The target is an acyl dehydratase from Halobacteria. Its binding site consists of an exposed β-strand together with the neighbouring helices and loops.

Target sequence: MTLTRQLGEDEADQFAKITSDTNALHLNEEFAARTRFGGRILHGTLVAGLISAALAAFPGMTIYLDQHLEFVAPASMGDTYTARCTVVDELAKGRYRVSTRVENGDGDIVVQGTATILIDEMPTQT

The starting design is a 63-residue minibinder: MKLKVEIIKVEEDKENPYAEGRIVDEDGEVVFSMSMRFPNGTVSAADEIKAFLEAIKAALERS

Structure prediction before any mutation:
């Protein structure tokens, strides 16, 4: 499953309000400009949230049991991000290990990890 | 259902910040767990994992 979205200042500002993550690296342009990043970067958890959305797109009712993440590169403001979630193992009936990653617009990995999900059957609707 | 975010471990090392946390129910049962590693650094691993866990908690409570 994949999900692609552009994430910019509006998304970062809304995410900060919802989560109360007010770290200056994400919100304060003057502070962020003084860092080695040269400007604001996206909240890691905002970018990782695309993984949750991609997992929900699997057929059935997805129950999110755990997630392990590595934030391997900064996420530049305004780029396009793609979450890729691939089942890599079936641990038990309906319980899957899923490779999860987010790539930027150049195809570089910014977040990588592994999730465990439980898929339950949900009514079919059109 | 009343859920609680618990931060289990935080290492705020400049080079490799790391955090573990979970969401538990009223009986103390773990309903979600996670870890985060930042091999290129961040300003606070605790802030990042808390933000994620609070978002998951909010989604679970709406269900």
């Amino acid at each position: 499953m994949t999900l692609t979205r552009q994430l910019g200042e509006d998304e970062a500002d809304q995410f900060a309000k919802i989560t109360s993550d007010t770290n200056a690296l994400h919100l304060n342009e003057e502070f962020a400009a003084r860092t080695r990043f040269g400007g604001r970067i996206l909240h890691g958890t905002l970018v990782a949230g695309l993984i949750s959305a991609a997992l929900a797109a699997f057929p059935g009712m997805t129950i999110y049991l755990d997630q392990h993440l590595e934030f391997v590169a900064p996420a530049s403001m305004g780029d396009t991000y793609t979450a890729r979630c691939t089942v890599v193992d079936e641990l038990a009936k309906g319980r899957y290990r899923v490779s999860t990653r987010v790539e930027n617009g150049d195809g570089d990995i910014v977040v990588q990890g592994t999730a465990t999900i439980l898929i339950d059957e949900m009514p079919t609707q059109t | 259902m009343k859920l609680k975010v618990e931060i289990i471990k935080v290492e705020e090392d400049k080079e490799n910040p790391y955090a573990e946390g979970r969401i538990v129910d009223e009986d103390g049962e773990v309903v979600f767990s996670m870890s985060m590693r930042f091999p290129n650094g961040t300003v606070s691993a605790a802030d990042e994992i808390k933000a994620f866990l609070e978002a998951i908690k909010a989604a679970l409570e709406r269900s």

All structures and changes in binding described here come from computation, not experiment. In the starting model, the binder's third strand pairs through its backbone with target Leu65, Gln67, Leu69 and Phe71, while its helix lies across target Asp21, Thr45 and Tyr64. Every mutation is made in the binder, and residues belong to the binder unless assigned to the target.

Round 1 makes p.Ile56Gln in the helix, where the isoleucine rests against target Tyr64. Predicted binding is improved, and the variant becomes the current lead. Gln56 keeps that contact, while Glu48 gains a hydrogen bond to the backbone of target Thr45 and Ala51 reaches target Phe15 and Thr45. The longer, polar side chain may let the helix settle more favourably.

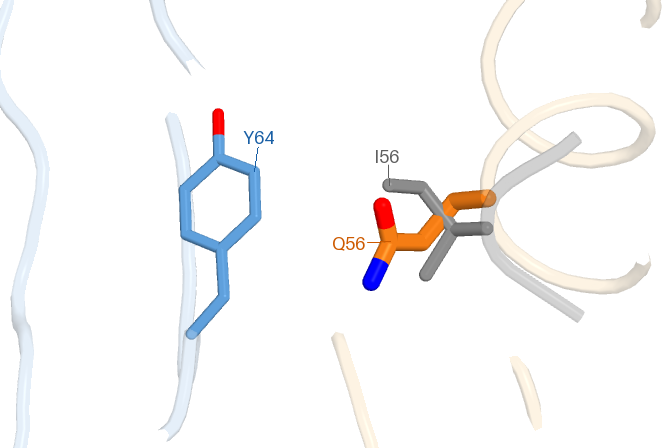
p.Ile56Gln beside target Tyr64, with the old side chain in gray, the new one in orange and target residues in blue. Here and below, any dashes link polar atoms that lie close in one sampled model; only those that persist from model to model count as bonds in the text.

Round 2 tests p.Arg22Lys + p.Val31Ile + p.Gln56Leu. Arg22, on the second strand, has no stable target contact; Val31, on the third, grazes target Tyr64 and Leu65; and Gln56 leans on that same tyrosine. The combination reduces predicted binding. Lys22 and Ile31 behave like their predecessors, but Leu56 lets go of the tyrosine, and Asn40 and Glu48 lose hydrogen bonds to the target backbone. Position 56 is the likeliest cause, although it is not isolated.

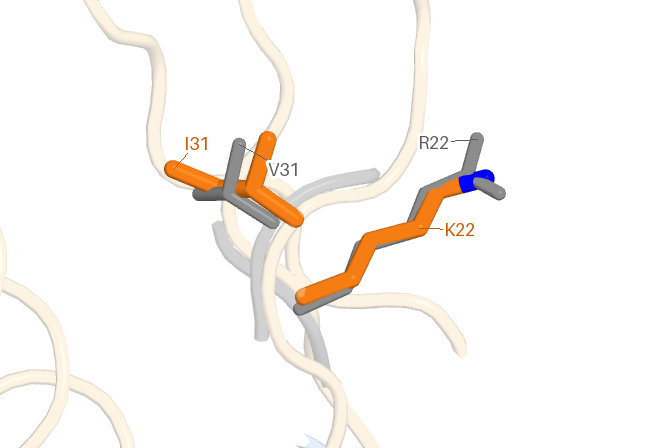
p.Val31Ile and p.Arg22Lys, with no target residue near enough to draw.

Round 3 alters the pairing strand with p.Phe32Lys + p.Ser35Asn + p.Phe38Tyr. Phe32 covers target Tyr64 through Gln67, Ser35 pairs with the target strand and hydrogen-bonds to its His68, and Phe38 meets target Phe71. Predicted binding is greatly reduced. Asn35 and Tyr38 preserve the earlier contacts, whereas Lys32 only touches target Tyr64 and hydrogen-bonds to target Gln67. The helix contacts gained in round 1 also vanish. A flexible, charged chain is probably a poor substitute for the broad face of Phe32.

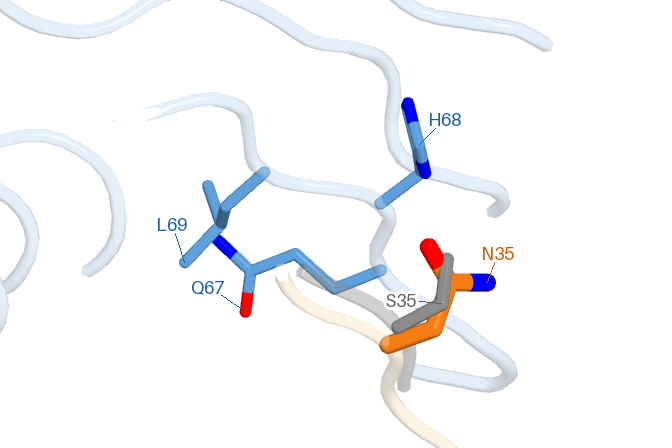
p.Ser35Asn beside target Gln67, His68 and Leu69.

In round 4, the mutations are p.Met34Tyr + p.Arg37Val + p.Asp47His. On the strand, Met34 touches target Gln67 and Arg37 pairs with target Leu69 and Phe71; on the helix, Asp47 skims target Asp21 and Asn23. Here predicted binding is reduced. Tyr34 adds contact with target Leu69 and Val37 with target Glu70, while His47 stays peripheral. The helix again gives up its round 1 contacts, which may outweigh these additions.

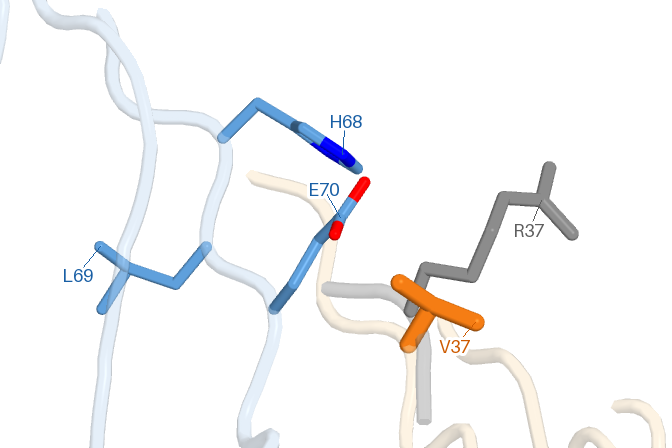
p.Arg37Val opposite target His68, Leu69 and Glu70.

Round 5 introduces p.Arg37Tyr + p.Phe52Leu + p.Gln56Phe. Arg37 contributes backbone pairing, the helix residue Phe52 sits against target Thr45, Ala48 and Tyr64, and Gln56 shares that tyrosine. The set reduces predicted binding. Tyr37 keeps the pairing and touches target Glu70, but Leu52 reaches only target Thr45, and Phe56 hardly meets the tyrosine. Thinner packing under the helix is a plausible explanation.

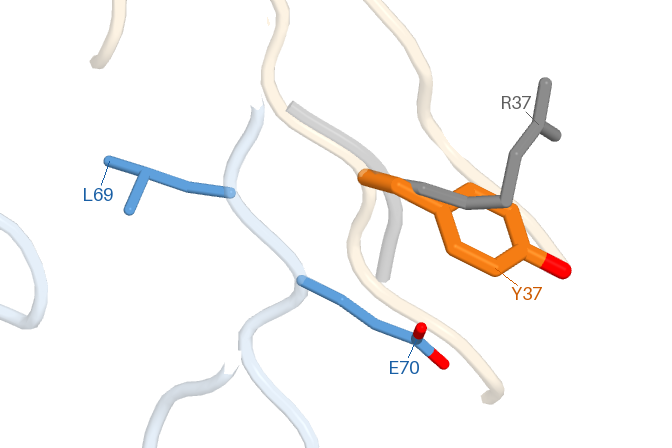
p.Arg37Tyr next to target Leu69 and Glu70.

Round 6 applies p.Asn40Phe + p.Thr42Gly + p.Glu54Arg. In the loop after the pairing strand, Asn40 hydrogen-bonds to the backbone of target Val72 and Thr42 brushes target Arg36; Glu54, on the helix, has no lasting contact. Predicted binding is improved, and all three mutations enter the current lead. Phe40 nestles among target Phe37, Phe71, Ala73 and Pro74, with its backbone bonded to target Arg36, which also forms a salt bridge with binder Glu15. Arg54 hydrogen-bonds to the backbone of target Thr19, Gly42 stays marginal, and Gln56 loosens from target Tyr64. Covering the nonpolar patch with an aromatic ring probably contributes to the gain.

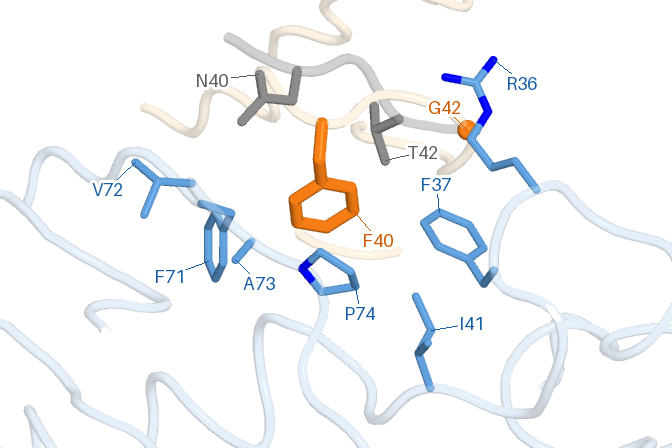
p.Asn40Phe and p.Thr42Gly near target Arg36, Phe37, Ile41 and Phe71 through Pro74.

Round 7 examines p.Phe40Asn + p.Glu48Leu + p.Gln56Leu. Phe40 occupies the nonpolar patch, Glu48 hydrogen-bonds to target Gly44 and Thr45 while lying near target Asp21, and Gln56 lightly touches target Tyr64. Predicted binding is sharply reduced. The model cannot place the binder reliably, so no new contacts can be described. Removing the ring and the polar bonds together may leave too little to hold it in position.

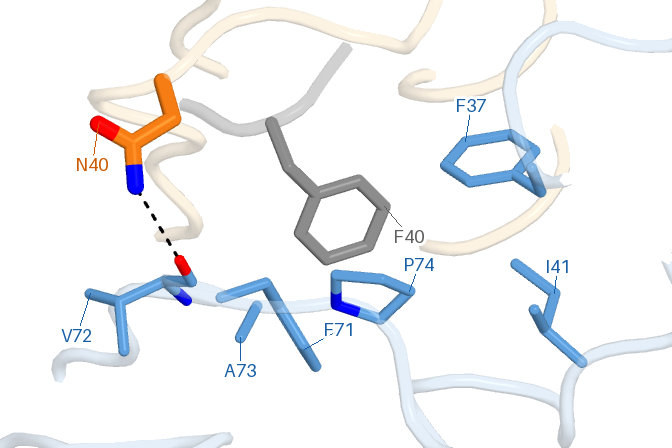
p.Phe40Asn with target Phe37, Ile41 and Phe71 through Pro74.

Round 8 makes p.Ser63Asn at the binder's C-terminus, which has no regular contact with the target. Predicted binding is essentially unchanged, and the current lead stands. Gln56 regains target Tyr64, but Asn63 finds no partner, as expected for a position outside the interface.

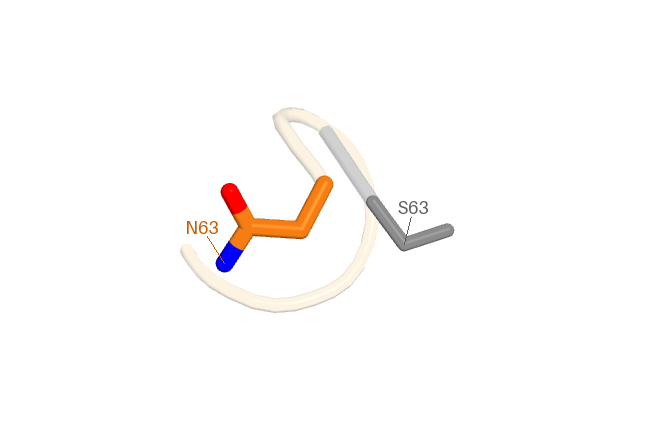
p.Ser63Asn, with no target residue within drawing distance.

Round 9 combines p.Met36Leu + p.Pro39Lys + p.Glu48Ser. Met36, on the strand, contacts target Phe71, and Pro39, in the loop, contacts target Glu70 and Phe71. Glu48 makes its hydrogen bonds close to the like charge of target Asp21. Together they improve predicted binding and are carried forward. Leu36 keeps its contact, and Lys39 lies against target Glu70 and Val72 while forming a backbone hydrogen bond with target Phe71. Ser48 scarcely reaches the target. Two explanations are plausible: replacing proline supplies a backbone NH that can extend the strand pairing, and removing glutamate relieves charge repulsion.

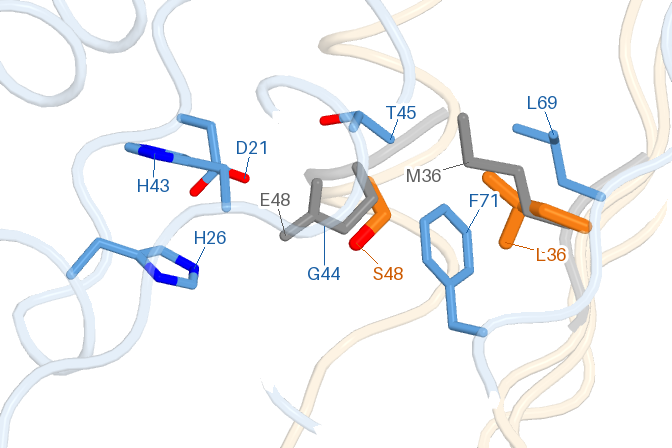
p.Glu48Ser and p.Met36Leu among target Asp21, His26, His43, Gly44, Thr45, Leu69 and Phe71.

Round 10 tests p.Lys39Tyr, replacing the lysine that lies along target Glu70 and Val72. This leaves predicted binding about the same, and lysine is retained. Tyr39 reproduces both contacts and the backbone bond, suggesting that a positive charge matters little here.

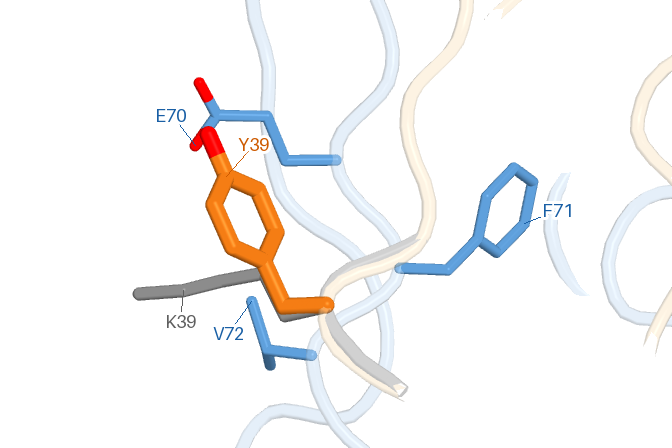
p.Lys39Tyr beside target Glu70, Phe71 and Val72.

In round 11, p.Leu36Ala + p.Phe38Leu + p.Lys39Gln changes the residues around target Phe71, which Leu36 and Phe38 press against and Lys39 binds through the backbone. Predicted binding is greatly reduced. Ala36 and Leu38 still touch the ring, and Gln39 keeps the pairing while adding a hydrogen bond to target Glu70. The contacts alone do not explain the drop, though the smaller side chains at 36 and 38 probably bury less nonpolar surface.

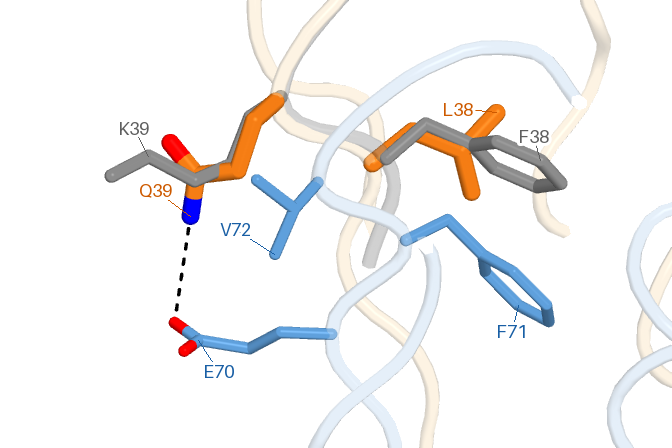
p.Lys39Gln and p.Phe38Leu against target Glu70, Phe71 and Val72.

Round 12 makes p.Val31Trp where the valine only brushes target Tyr64 and Leu65. Predicted binding is effectively unchanged, so valine stays. Tryptophan is just as peripheral despite its bulk, which suggests that this position offers little access to the target.

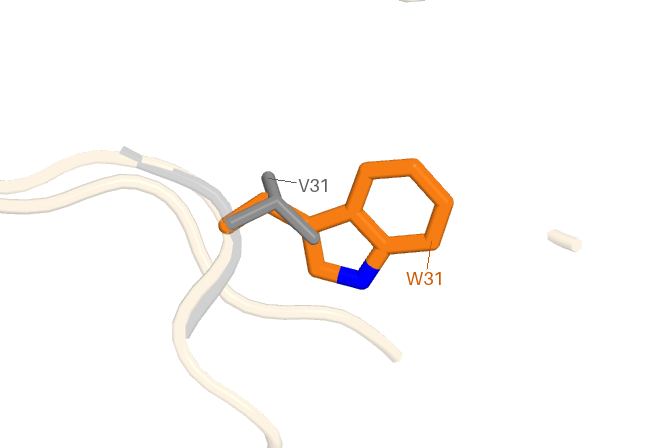
p.Val31Trp, with no target residue close enough to show.

Round 13 introduces p.Lys39Asn at the loop position touching target Glu70 and Val72. With predicted binding about the same, the current lead is kept. Asn39 preserves the packing and backbone pairing and adds a hydrogen bond to target Glu70. That bond may do little more than replace one with water.

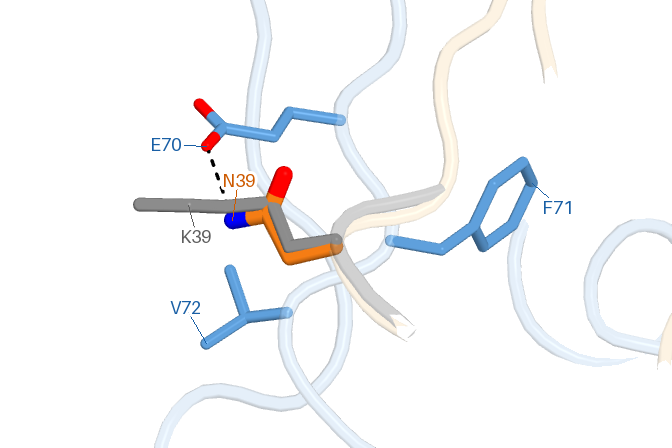
p.Lys39Asn next to target Glu70, Phe71 and Val72.

Round 14 applies p.Phe52Glu to a helix residue now contacting target Thr45, Tyr64 and Leu69. The mutation reduces predicted binding. Glu52 retains only target Thr45, and Gln56 also loses target Tyr64. A carboxylate seems ill suited to this largely nonpolar surface and, like leucine earlier, spans less of it than phenylalanine does.

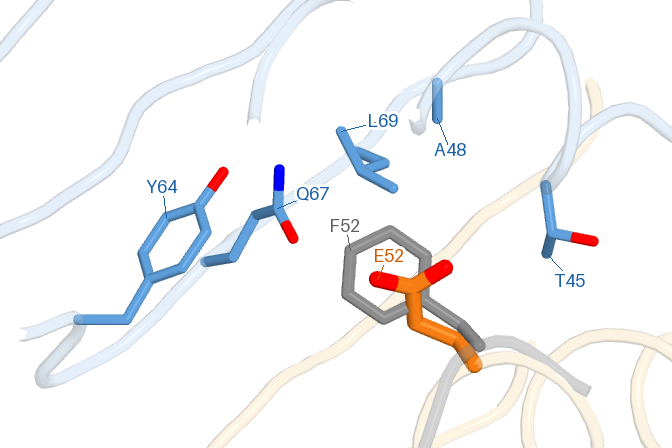
p.Phe52Glu facing target Thr45, Ala48, Tyr64, Gln67 and Leu69.

Round 15 tests p.Phe40Ser, at the ring that lies among target Phe37 and Phe71 through Pro74. Predicted binding is reduced. Ser40 and the Gly41 backbone hydrogen-bond to target Arg36, but the ring's packing and the Glu15 salt bridge disappear. This single mutation supports a role for Phe40 in the round 6 gain, since the new polar bonds apparently cannot compensate.

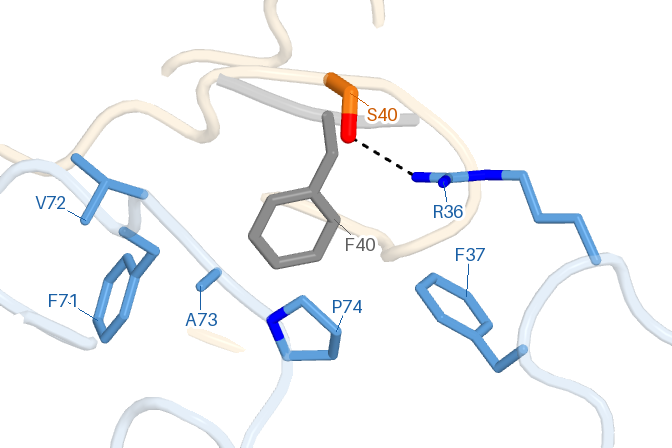
p.Phe40Ser near target Arg36, Phe37 and Phe71 through Pro74.

In round 16, p.Lys39Phe again replaces the lysine beside target Glu70 and Val72. Predicted binding is practically unchanged, and the mutation is not adopted. Phe39 makes the same contacts, including the backbone bond to target Phe71. The similar results for charged, polar and aromatic residues imply that this position works mainly through its backbone.

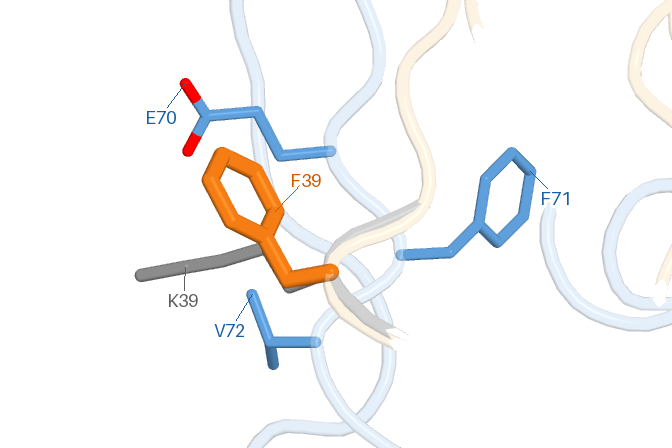
p.Lys39Phe alongside target Glu70, Phe71 and Val72.

Round 17 combines p.Ser33His + p.Phe40Asn + p.Gln56Val. Ser33 pairs with target Leu65 and Gln67, Phe40 covers the nonpolar patch, and Gln56 rests on target Tyr64. The result is strongly reduced predicted binding. His33 maintains the pairing, but Asn40 offers only a backbone bond to target Arg36, and Val56 has no stable contact. Glu15 loses its salt bridge, and Val43 leaves target Phe37. Weakening the loop and helix contacts at once probably explains the size of the drop.

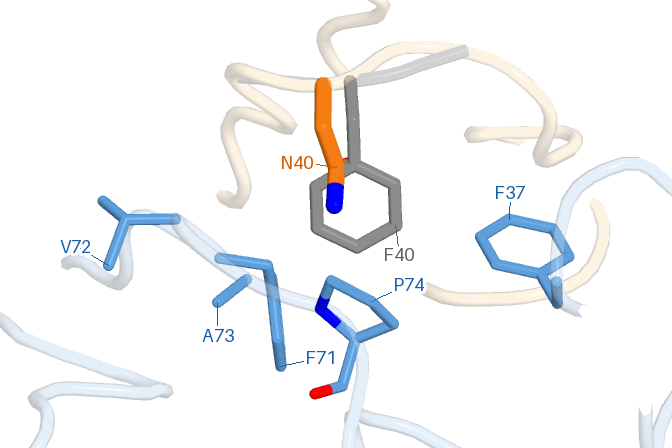
p.Phe40Asn beside target Phe37 and Phe71 through Pro74.

Round 18 makes p.Ala51Leu in the helix, where alanine fits against target Phe15 and Thr19. Predicted binding is reduced. Leu51 additionally touches target Asp21 and Thr45, but Arg54 loses its hydrogen bond and packing with target Thr19. The larger side chain may wedge the helix away from the surface.

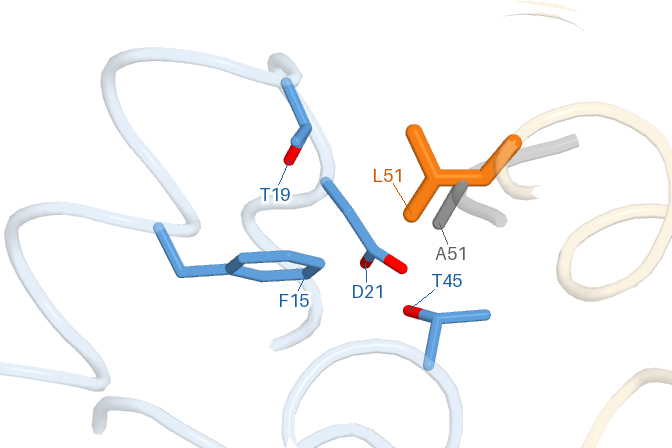
p.Ala51Leu against target Phe15, Thr19, Asp21 and Thr45.

The best design overall is the one from round 9, carrying p.Met36Leu + p.Pro39Lys + p.Asn40Phe + p.Thr42Gly + p.Glu48Ser + p.Glu54Arg + p.Ile56Gln. Its predicted binding is greatly improved over the start, and its interface is modelled with confidence.

Final sequence: MKLKVEIIKVEEDKENPYAEGRIVDEDGEVVFSMSLRFKFGGVSAADSIKAFLRAQKAALERS

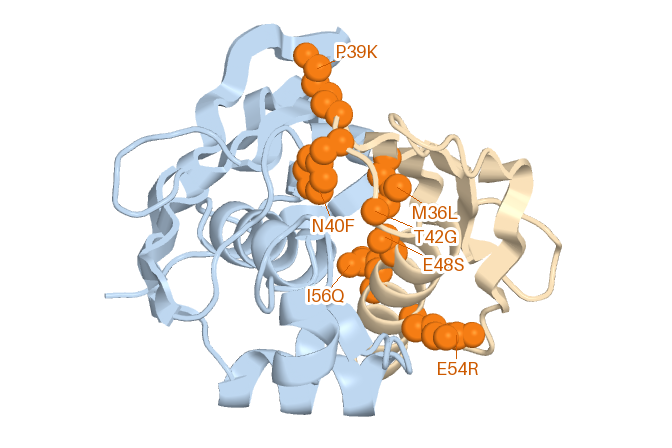
The whole final complex, with the target in pale blue, the binder in pale orange and side chains that differ from the start as orange spheres.

Against this target, the predictions favour a binder that pairs with the exposed strand through the backbone at positions 33, 35, 37 and 39, with sizeable nonpolar side chains in between: Phe32, Met34, Leu36 and Phe38. Single mutations most clearly support Phe40 on the patch around target Phe37 and Phe71, Phe52 across target Thr45, Tyr64 and Leu69, a small residue at 51, and glutamine over isoleucine at 56. Ser48 near target Asp21 and Arg54 at target Thr19 are favoured too, though only tested in combination. Positions 31 and 63 and the side chain at 39 tolerate the single substitutions tried. The predictions argue against exchanging the interface phenylalanines for polar or charged residues, enlarging Ala51 and, less certainly, shrinking Leu36 and Phe38 together or placing proline at 39.